# Shaping a helical minibinder against a HicA family toxin

Our starting design was a 66-residue minibinder that laid two helices against the target, a type II toxin-antitoxin system HicA family toxin from Faecalicatena contorta.

Target sequence: MWYFFDILNSNKLTFDIICDIMCIKGIIMSTIEKRIKKFYRKPIPNDITFDDVETLAYYYGCIIKTGGKHGIKVAHVPSGTVIPIPRHGKNVEEAYIKQLKDLFDSIKEEQP

Starting binder: SLSAGSKAAIILRIEIDIRLLEAIIKDMRKDEEEEEEEEEEEELAEIIRYIEQLIQILRNMIRELA

Computed backbone of the complex, before any changes:
Amino acid sequence: MWYFFDILNSNKLTFDIICDIMCIKGIIMSTIEKRIKKFYRKPIPNDITFDDVETLAYYYGCIIKTGGKHGIKVAHVPSGTVIPIPRHGKNVEEAYIKQLKDLFDSIKEEQP
Amino acid sequence: SLSAGSKAAIILRIEIDIRLLEAIIKDMRKDEEEEEEEEEEEELAEIIRYIEQLIQILRNMIRELA
């Protein structure tokens, strides 16, 4: 999940820096929300790219590891879950989108 | 001060947030390159600079925690 605002508030950064961050928060969240809306559409889109997956994985608190020559691994350290995703083009196959949705849904349930 | 384990977990979360912001900048740079209107291109560049400033703040926080 997106935690940096909570960390920033607790560290008592300068007022000017905090104001700058608050001004761009809406823009950042709008970009992320657009990606989430596309990712969860029905039927599952056939044009979800690896860049889309990486952005959402980071948003949900996952890390990305390069796996082998042509794939990635989406890892959620707190749960120990790892989803290996092979690369057969620029788009992610539907079966892995389903696995990613299950992971992201479980993360949302743990972190209200 | 915090325990070593708590510091490592916080640092990991900040590092993931930095990676998210870098991914957002990557998208915005693609949009900036495709934008033909000078005013819209300048607006995207300003937003990118603010996000880069935020990334620097987060990196400084990691250094202070380490």
């Amino acid at each position: 999940m997106w935690y940096f605002f909570d960390i920033l508030n607790s560290n008592k950064l300068t007022f000017d820096i905090i104001c700058d961050i608050m001004c761009i928060k809406g823009i950042i969240m709008s970009t992320i929300e657009k990606r989430i809306k596309k990712f969860y559409r029905k039927p599952i889109p056939n044009d979800i790219t690896f860049d889309d997956v990486e952005t959402l994985a980071y948003y949900y608190g996952c890390i990305i590891k390069t796996g082998g020559k042509h794939g990635i691994k989406v890892a959620h350290v707190p749960s120990g879950t790892v989803i290996p995703i092979p690369r057969h083009g620029k788009n992610v196959e539907e079966a892995y989108i389903k696995q990613l949705k299950d992971l992201f849904d479980s993360i949302k349930e743990e972190q209200p | 001060s915090l325990s070593a384990g708590s510091k490592a977990a916080i640092i990991l979360r900040i590092e993931i947030d930095i990676r998210l912001l870098e991914a957002i900048i990557k998208d915005m740079r693609k949009d900036e390159e495709e934008e033909e209107e000078e005013e819209e291109e300048e607006e995207l560049a300003e937003i990118i600079r603010y996000i880069e400033q935020l990334i620097q703040i987060l990196r400084n926080m990691i250094r202070e925690l380490a």

The first helix supplied most of the interface. Its I16 and L20 rested on a largely hydrophobic surface around target Y58, its D17 hydrogen-bonded to the backbone of target F4, and its K26, D27 and K30 formed salt bridges with target D51 and R35. The second helix covered target F4, I21, I24 and I27.

Every structure and outcome here was computed, and none was measured. Each mutant was built on the best design so far, the current lead, and compared with it. All substitutions are in the binder.

## 1. I16T

I16T made predicted binding deteriorate sharply. The isoleucine had nestled against target Y58, G61 and I63, whereas the mutant could not be placed reliably on the target. Threonine is also branched but is smaller and more polar, so it probably covered this patch poorly. The starting design remained the lead.

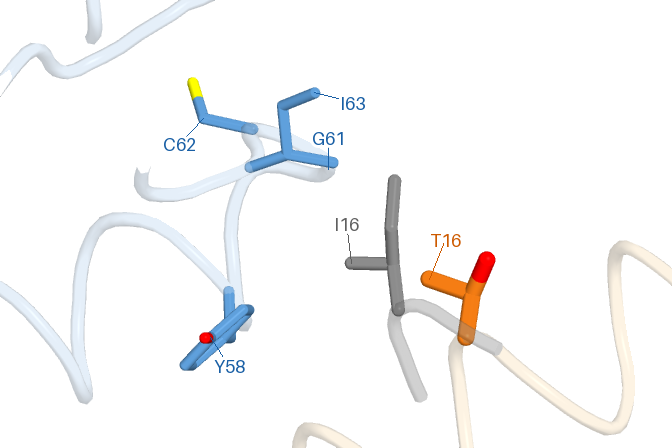
I16T beside target Y58, G61, C62 and I63, with the old side chain in gray, the new one in orange and target residues in blue. These views use one predicted model apiece and draw its polar contacts as dashes; a bond that most other predictions lack is treated as absent in the text.

## 2. R19H

Next came R19H, whose predicted binding was about on par with the lead's. Arginine and histidine both leaned on target Y58. Either can offer a flat face to an aromatic ring, which may explain the even exchange. The substitution was not kept.

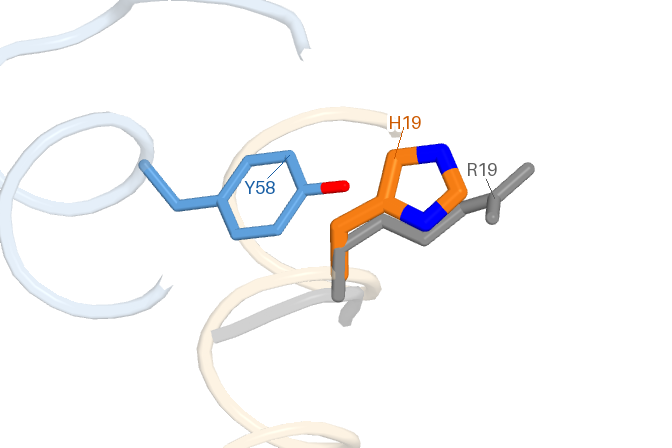
R19H next to target Y58.

## 3. I14K and D17N

With I14K and D17N, the binder's modelled hold was essentially unchanged. Position 14 traded a hydrophobic contact with target I7 for a salt bridge to target D6. N17 only grazed target Y3, giving up the aspartate's contacts with W2 and F4, backbone hydrogen bond included. Elsewhere, binder E64 paired with target K12. Gains may have offset losses, and neither substitution was retained.

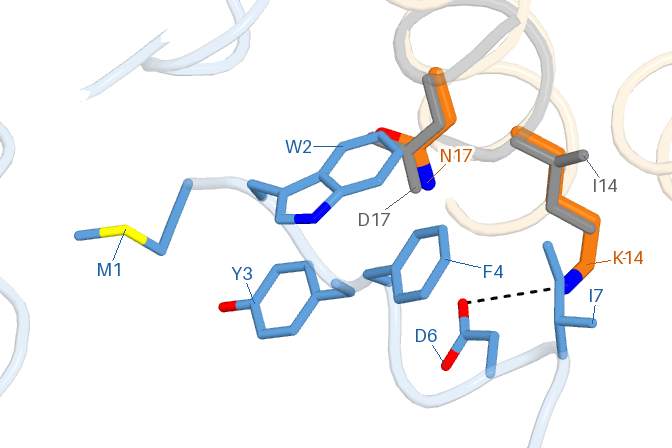
I14K and D17N near target W2, Y3, F4, D6 and I7.

## 4. A23T, K30D and M61F

Together, A23T, K30D and M61F were a large predicted setback, leaving no trustworthy pose. K30 had paired with target D51, so an aspartate there might be repelled. M61 had touched target L8 and N11, while A23 had scarcely reached target T55. We could not single out a cause, and the lead stood.

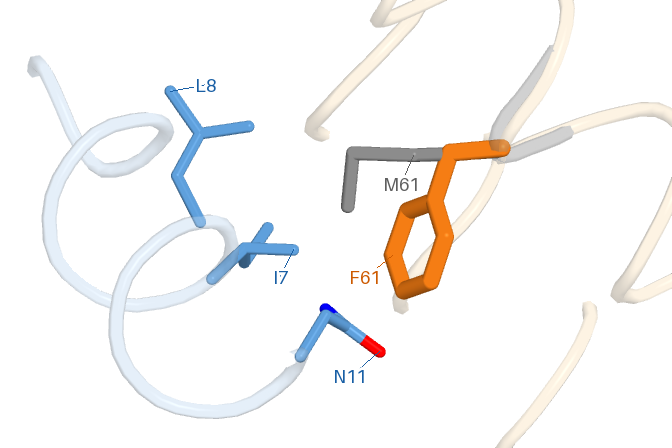
M61F laid onto the earlier design's pose, near target I7, L8 and N11.

## 5. A23M

A23M improved predicted binding. Where alanine had just brushed target T55, methionine lay against D51, T55 and Y58. Its long, flexible side chain plausibly filled space that a methyl group had left empty. This mutant became the current lead.

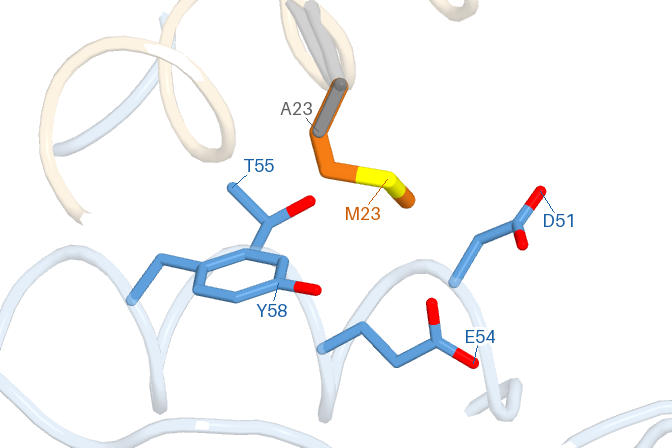
A23M among target D51, E54, T55 and Y58.

## 6. R19H

Here we had R19H again, now alongside M23, and predicted binding was much weaker than the lead's. Histidine still met target Y58, but binder D17 lost target F4 while hydrogen-bonding to Y3, and binder L20 lost target W2. The local contact did not explain why this result differed from the earlier one, though those more distant changes may have mattered. We kept the lead.

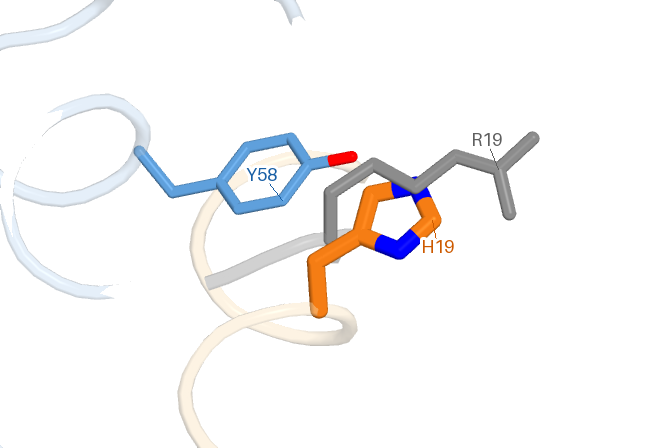
R19H beside target Y58.

## 7. L20R

With L20R, the predicted hold loosened drastically. Leucine had sat among target W2, I32, T55, Y58 and Y59, and the mutant found no dependable placement. Burying a long, charged side chain in such nonpolar surroundings was probably too costly. The substitution was dropped.

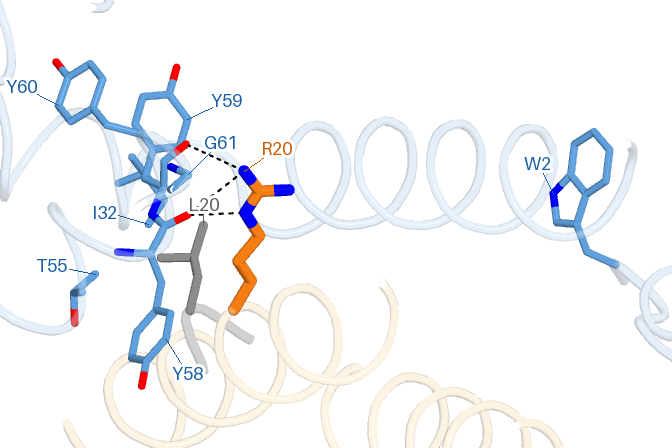
L20R surrounded by target W2, I32, T55, Y58 and Y59.

## 8. L12E, D27E and M61S

The computed verdict on L12E, D27E and M61S was a major setback, with the binding mode left uncertain. In the lead, L12 touched target V77, M61 touched target I7, and D27 paired with target R35. Making the hydrophobic residues polar was a plausible cause, although the longer acid could also have contributed. None was carried forward.

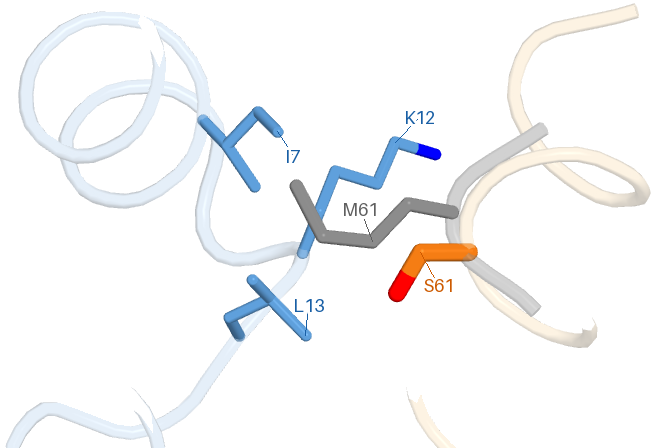
M61S near target I7, K12 and L13.

## 9. R13Q

R13Q caused a steep decline in predicted binding. Arginine had rested against target Y3, and with glutamine the complex could not be modelled with confidence. The more polar middle of glutamine's shorter side chain may have offered that ring a poorer surface. The lead was unchanged.

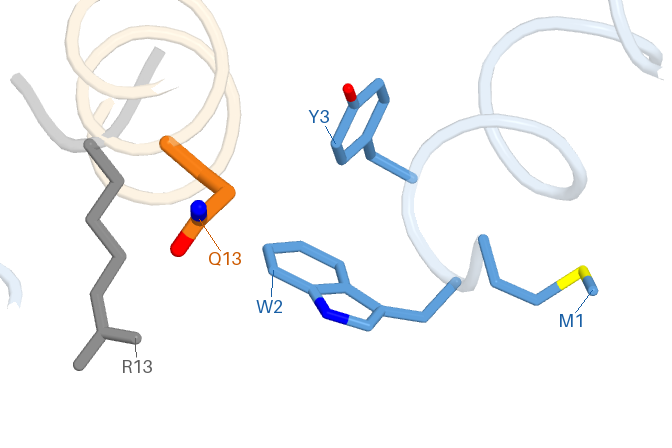
R13Q beside target M1, W2 and Y3.

## 10. D17T, R19E and L20A

This mutant carried D17T, R19E and L20A, and its predicted binding was far weaker, with no reliable pose. It altered the aspartate bonded to the backbone of target Y3 and F4, placed an acid by target Y58, and shrank the central leucine. Alanine would probably leave a cavity, but the effects could not be separated. All were discarded.

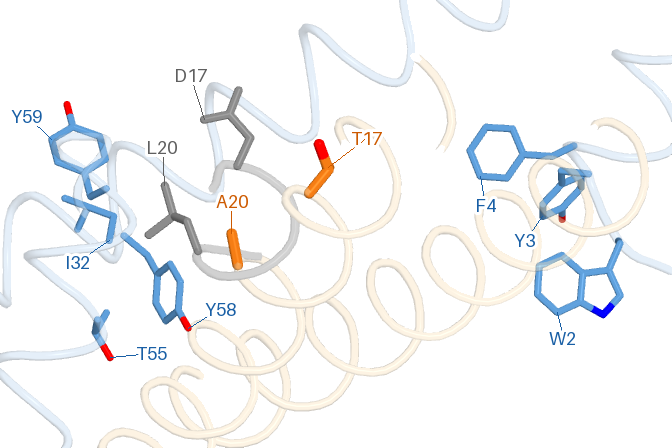
D17T and L20A against target W2, Y3, F4, I32, T55, Y58 and Y59.

## 11. I16Y and D27T

With I16Y and D27T, the modelled hold slackened greatly, and no convincing arrangement emerged. Tyrosine may have been too bulky for the isoleucine's site by target Y58, G61 and I63. Threonine, meanwhile, lacked the charge for a salt bridge to target R35. Either could have been responsible, and the lead stayed.

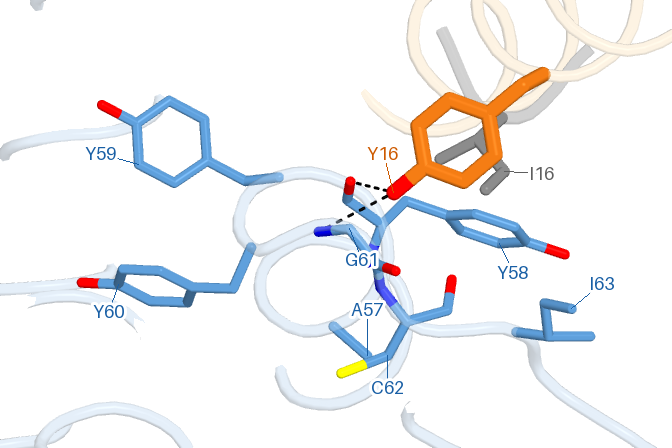
I16Y near target Y58, G61, C62 and I63.

## 12. D17L

D17L amounted to a large predicted setback. Leucine still touched target F4 but could not hydrogen-bond to the backbone of Y3 and F4. The pose shifted, pulling binder R13 off target Y3 and binder L20 off target I32 and T55. A hydrophobic group probably suited that backbone poorly, although the earlier mutant containing D17N showed that the hydrogen bonding was not always indispensable. Aspartate stayed.

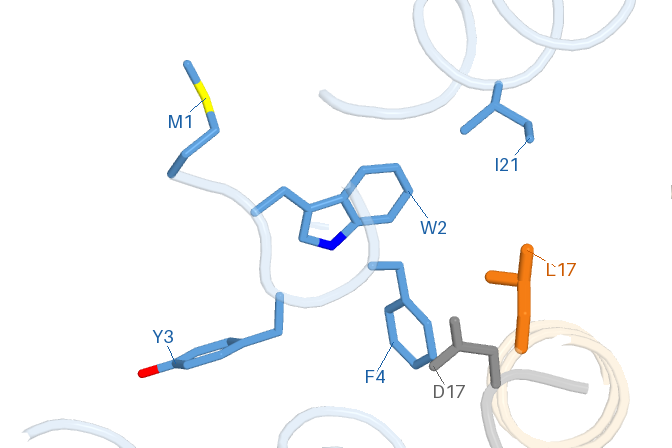
D17L near target W2, Y3, F4 and I21.

## 13. I51L and L58F

Under I51L and L58F, predicted binding held about steady. L51 kept target I28 and added target I24, while F58 kept target F4 and added L8. Binder I24, however, lost target I32. The second helix seemed to accept these hydrophobic replacements without a net gain, and we left them behind.

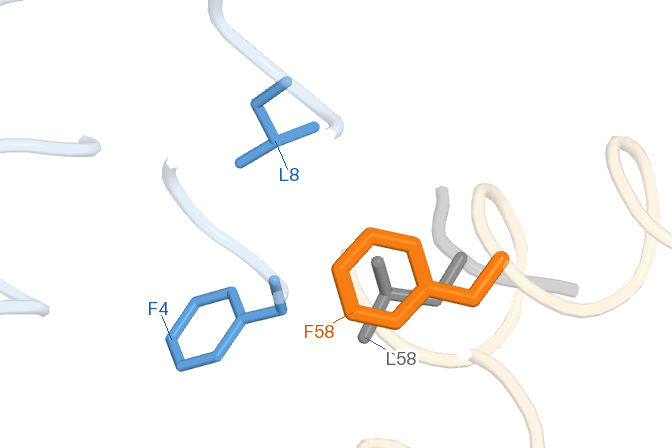
L58F beside target F4 and L8.

## 14. I47H and Y50K

The next mutant combined I47H and Y50K, and its predicted binding was stronger than the lead's. Histidine preserved the contact with target I27. Lysine stayed against target I24, as tyrosine had, and added a salt bridge to target D20. Its hydrocarbon stem and charged tip seemed suited to this boundary between nonpolar and acidic surface, though neither substitution was tested alone. Both entered the new lead.

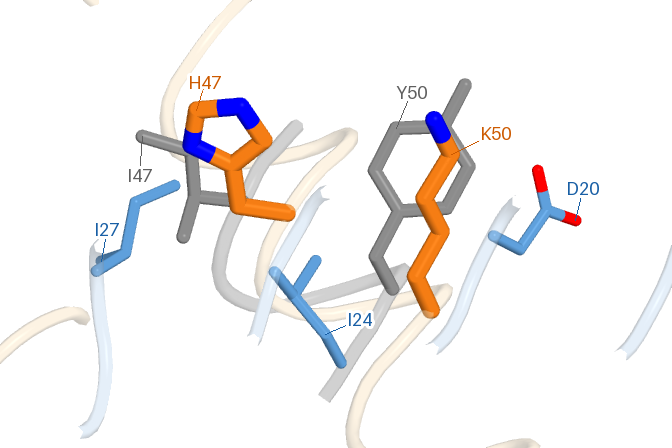
I47H and Y50K facing target D20, I24 and I27.

## 15. R19H, K30R and E32K

With R19H, K30R and E32K, the predicted hold tightened. K30 had no stable target contact in the current lead, whereas R30 formed a salt bridge with target D51, despite lying near the positive target R35. H19 stayed on target Y58, and position 32 had no lasting contact before or after. Binder M23 also reached target E54, and binder D27 hydrogen-bonded to target T55. This richer network may explain the gain, but no substitution could claim it alone. All three were carried forward.

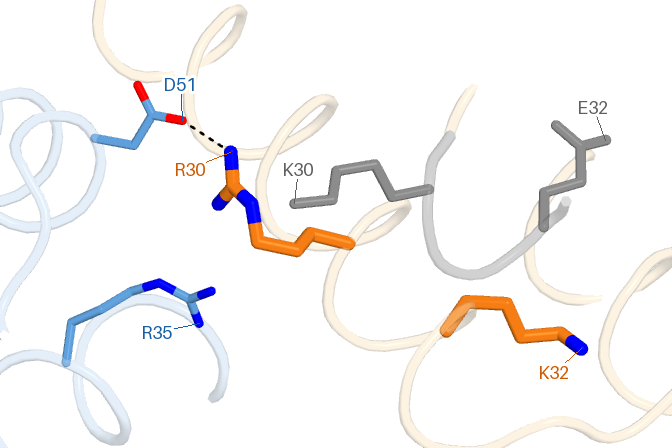
K30R and E32K, shown with target R35 and D51.

## 16. R13I and M23T

R13I with M23T came out as a roughly neutral change in the predictions. Isoleucine maintained the contact with target Y3, suggesting that nonpolar surface could serve there without a charge. Threonine gave up target D51 and E54 but kept T55 and Y58, adding a hydrogen bond to T55. That bond may have helped offset the losses, which included binder K26's salt bridge to target D51. The lead stood.

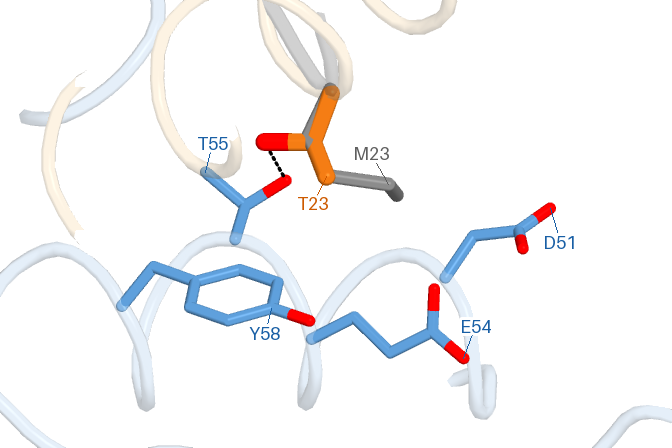
M23T among target D51, E54, T55 and Y58.

## 17. L12K, L20Y and M61Q

L12K, L20Y and M61Q made predicted binding deteriorate severely. K12 let go of target V77. Y20 touched target F4 and Y58 but lost W2, I32, T55 and Y59, suggesting that the ring did not fit the leucine's pocket. Q61 exchanged target I7 and N11 for a hydrogen bond to the backbone of target K12. The blame could not be apportioned, and none was kept.

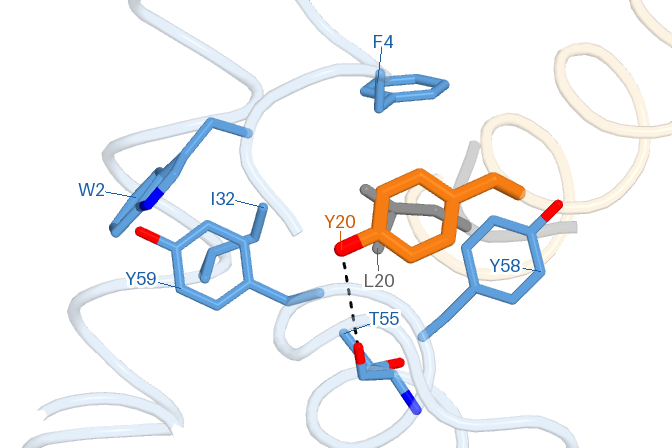
L20Y with target W2, F4, I32, T55, Y58 and Y59.

## The final design

The best design overall was mutant 15, which carried R19H, A23M, K30R, E32K, I47H and Y50K. Its predicted binding was far better than the starting design's, and its interface was modelled with confidence.

Final binder: SLSAGSKAAIILRIEIDIHLLEMIIKDMRRDKEEEEEEEEEEELAEHIRKIEQLIQILRNMIRELA

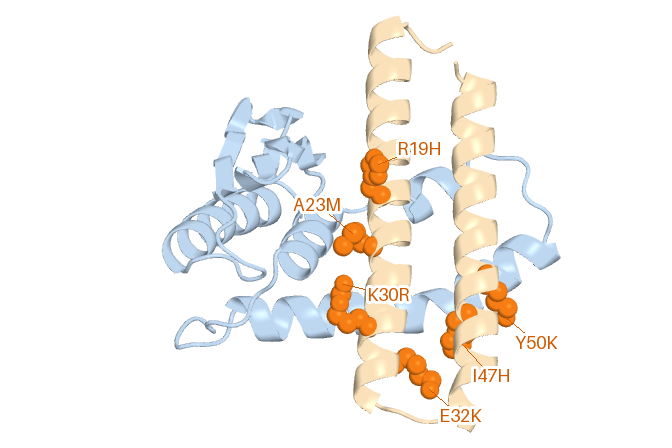
The whole final complex, with the target in pale blue, the binder in pale orange and side chains that differ from the start as orange spheres.

## What this target wants

The predictions favored medium-sized aliphatic side chains at the center of the first helix: binder I16 against target Y58, G61 and I63, and binder L20 in the pocket lined by target W2, I32, T55, Y58 and Y59. At binder position 23, methionine beat alanine, and threonine was tolerated alongside R13I. Position 13 appeared to need nonpolar surface against target Y3, while aspartate at 17 suited the neighboring target backbone. Histidine at 19 depended on context.

Around that core, the favored design matched charges, with binder K26 and R30 facing target D51 and binder D27 and D31 facing target R35. Its second helix kept hydrophobic residues at 51, 54, 57, 58 and 61. Binder H47 and K50 helped as a pair, although the salt bridge from K50 was absent in the final model.

The changes to avoid, by these predictions, were threonine at binder position 16, arginine at 20, glutamine at 13 and leucine at 17, each very costly alone. Tyrosine at 16 or 20, alanine at 20, an acid at 30, and polar replacements at 12 and 61 also deserve caution, though they were tested only in combinations.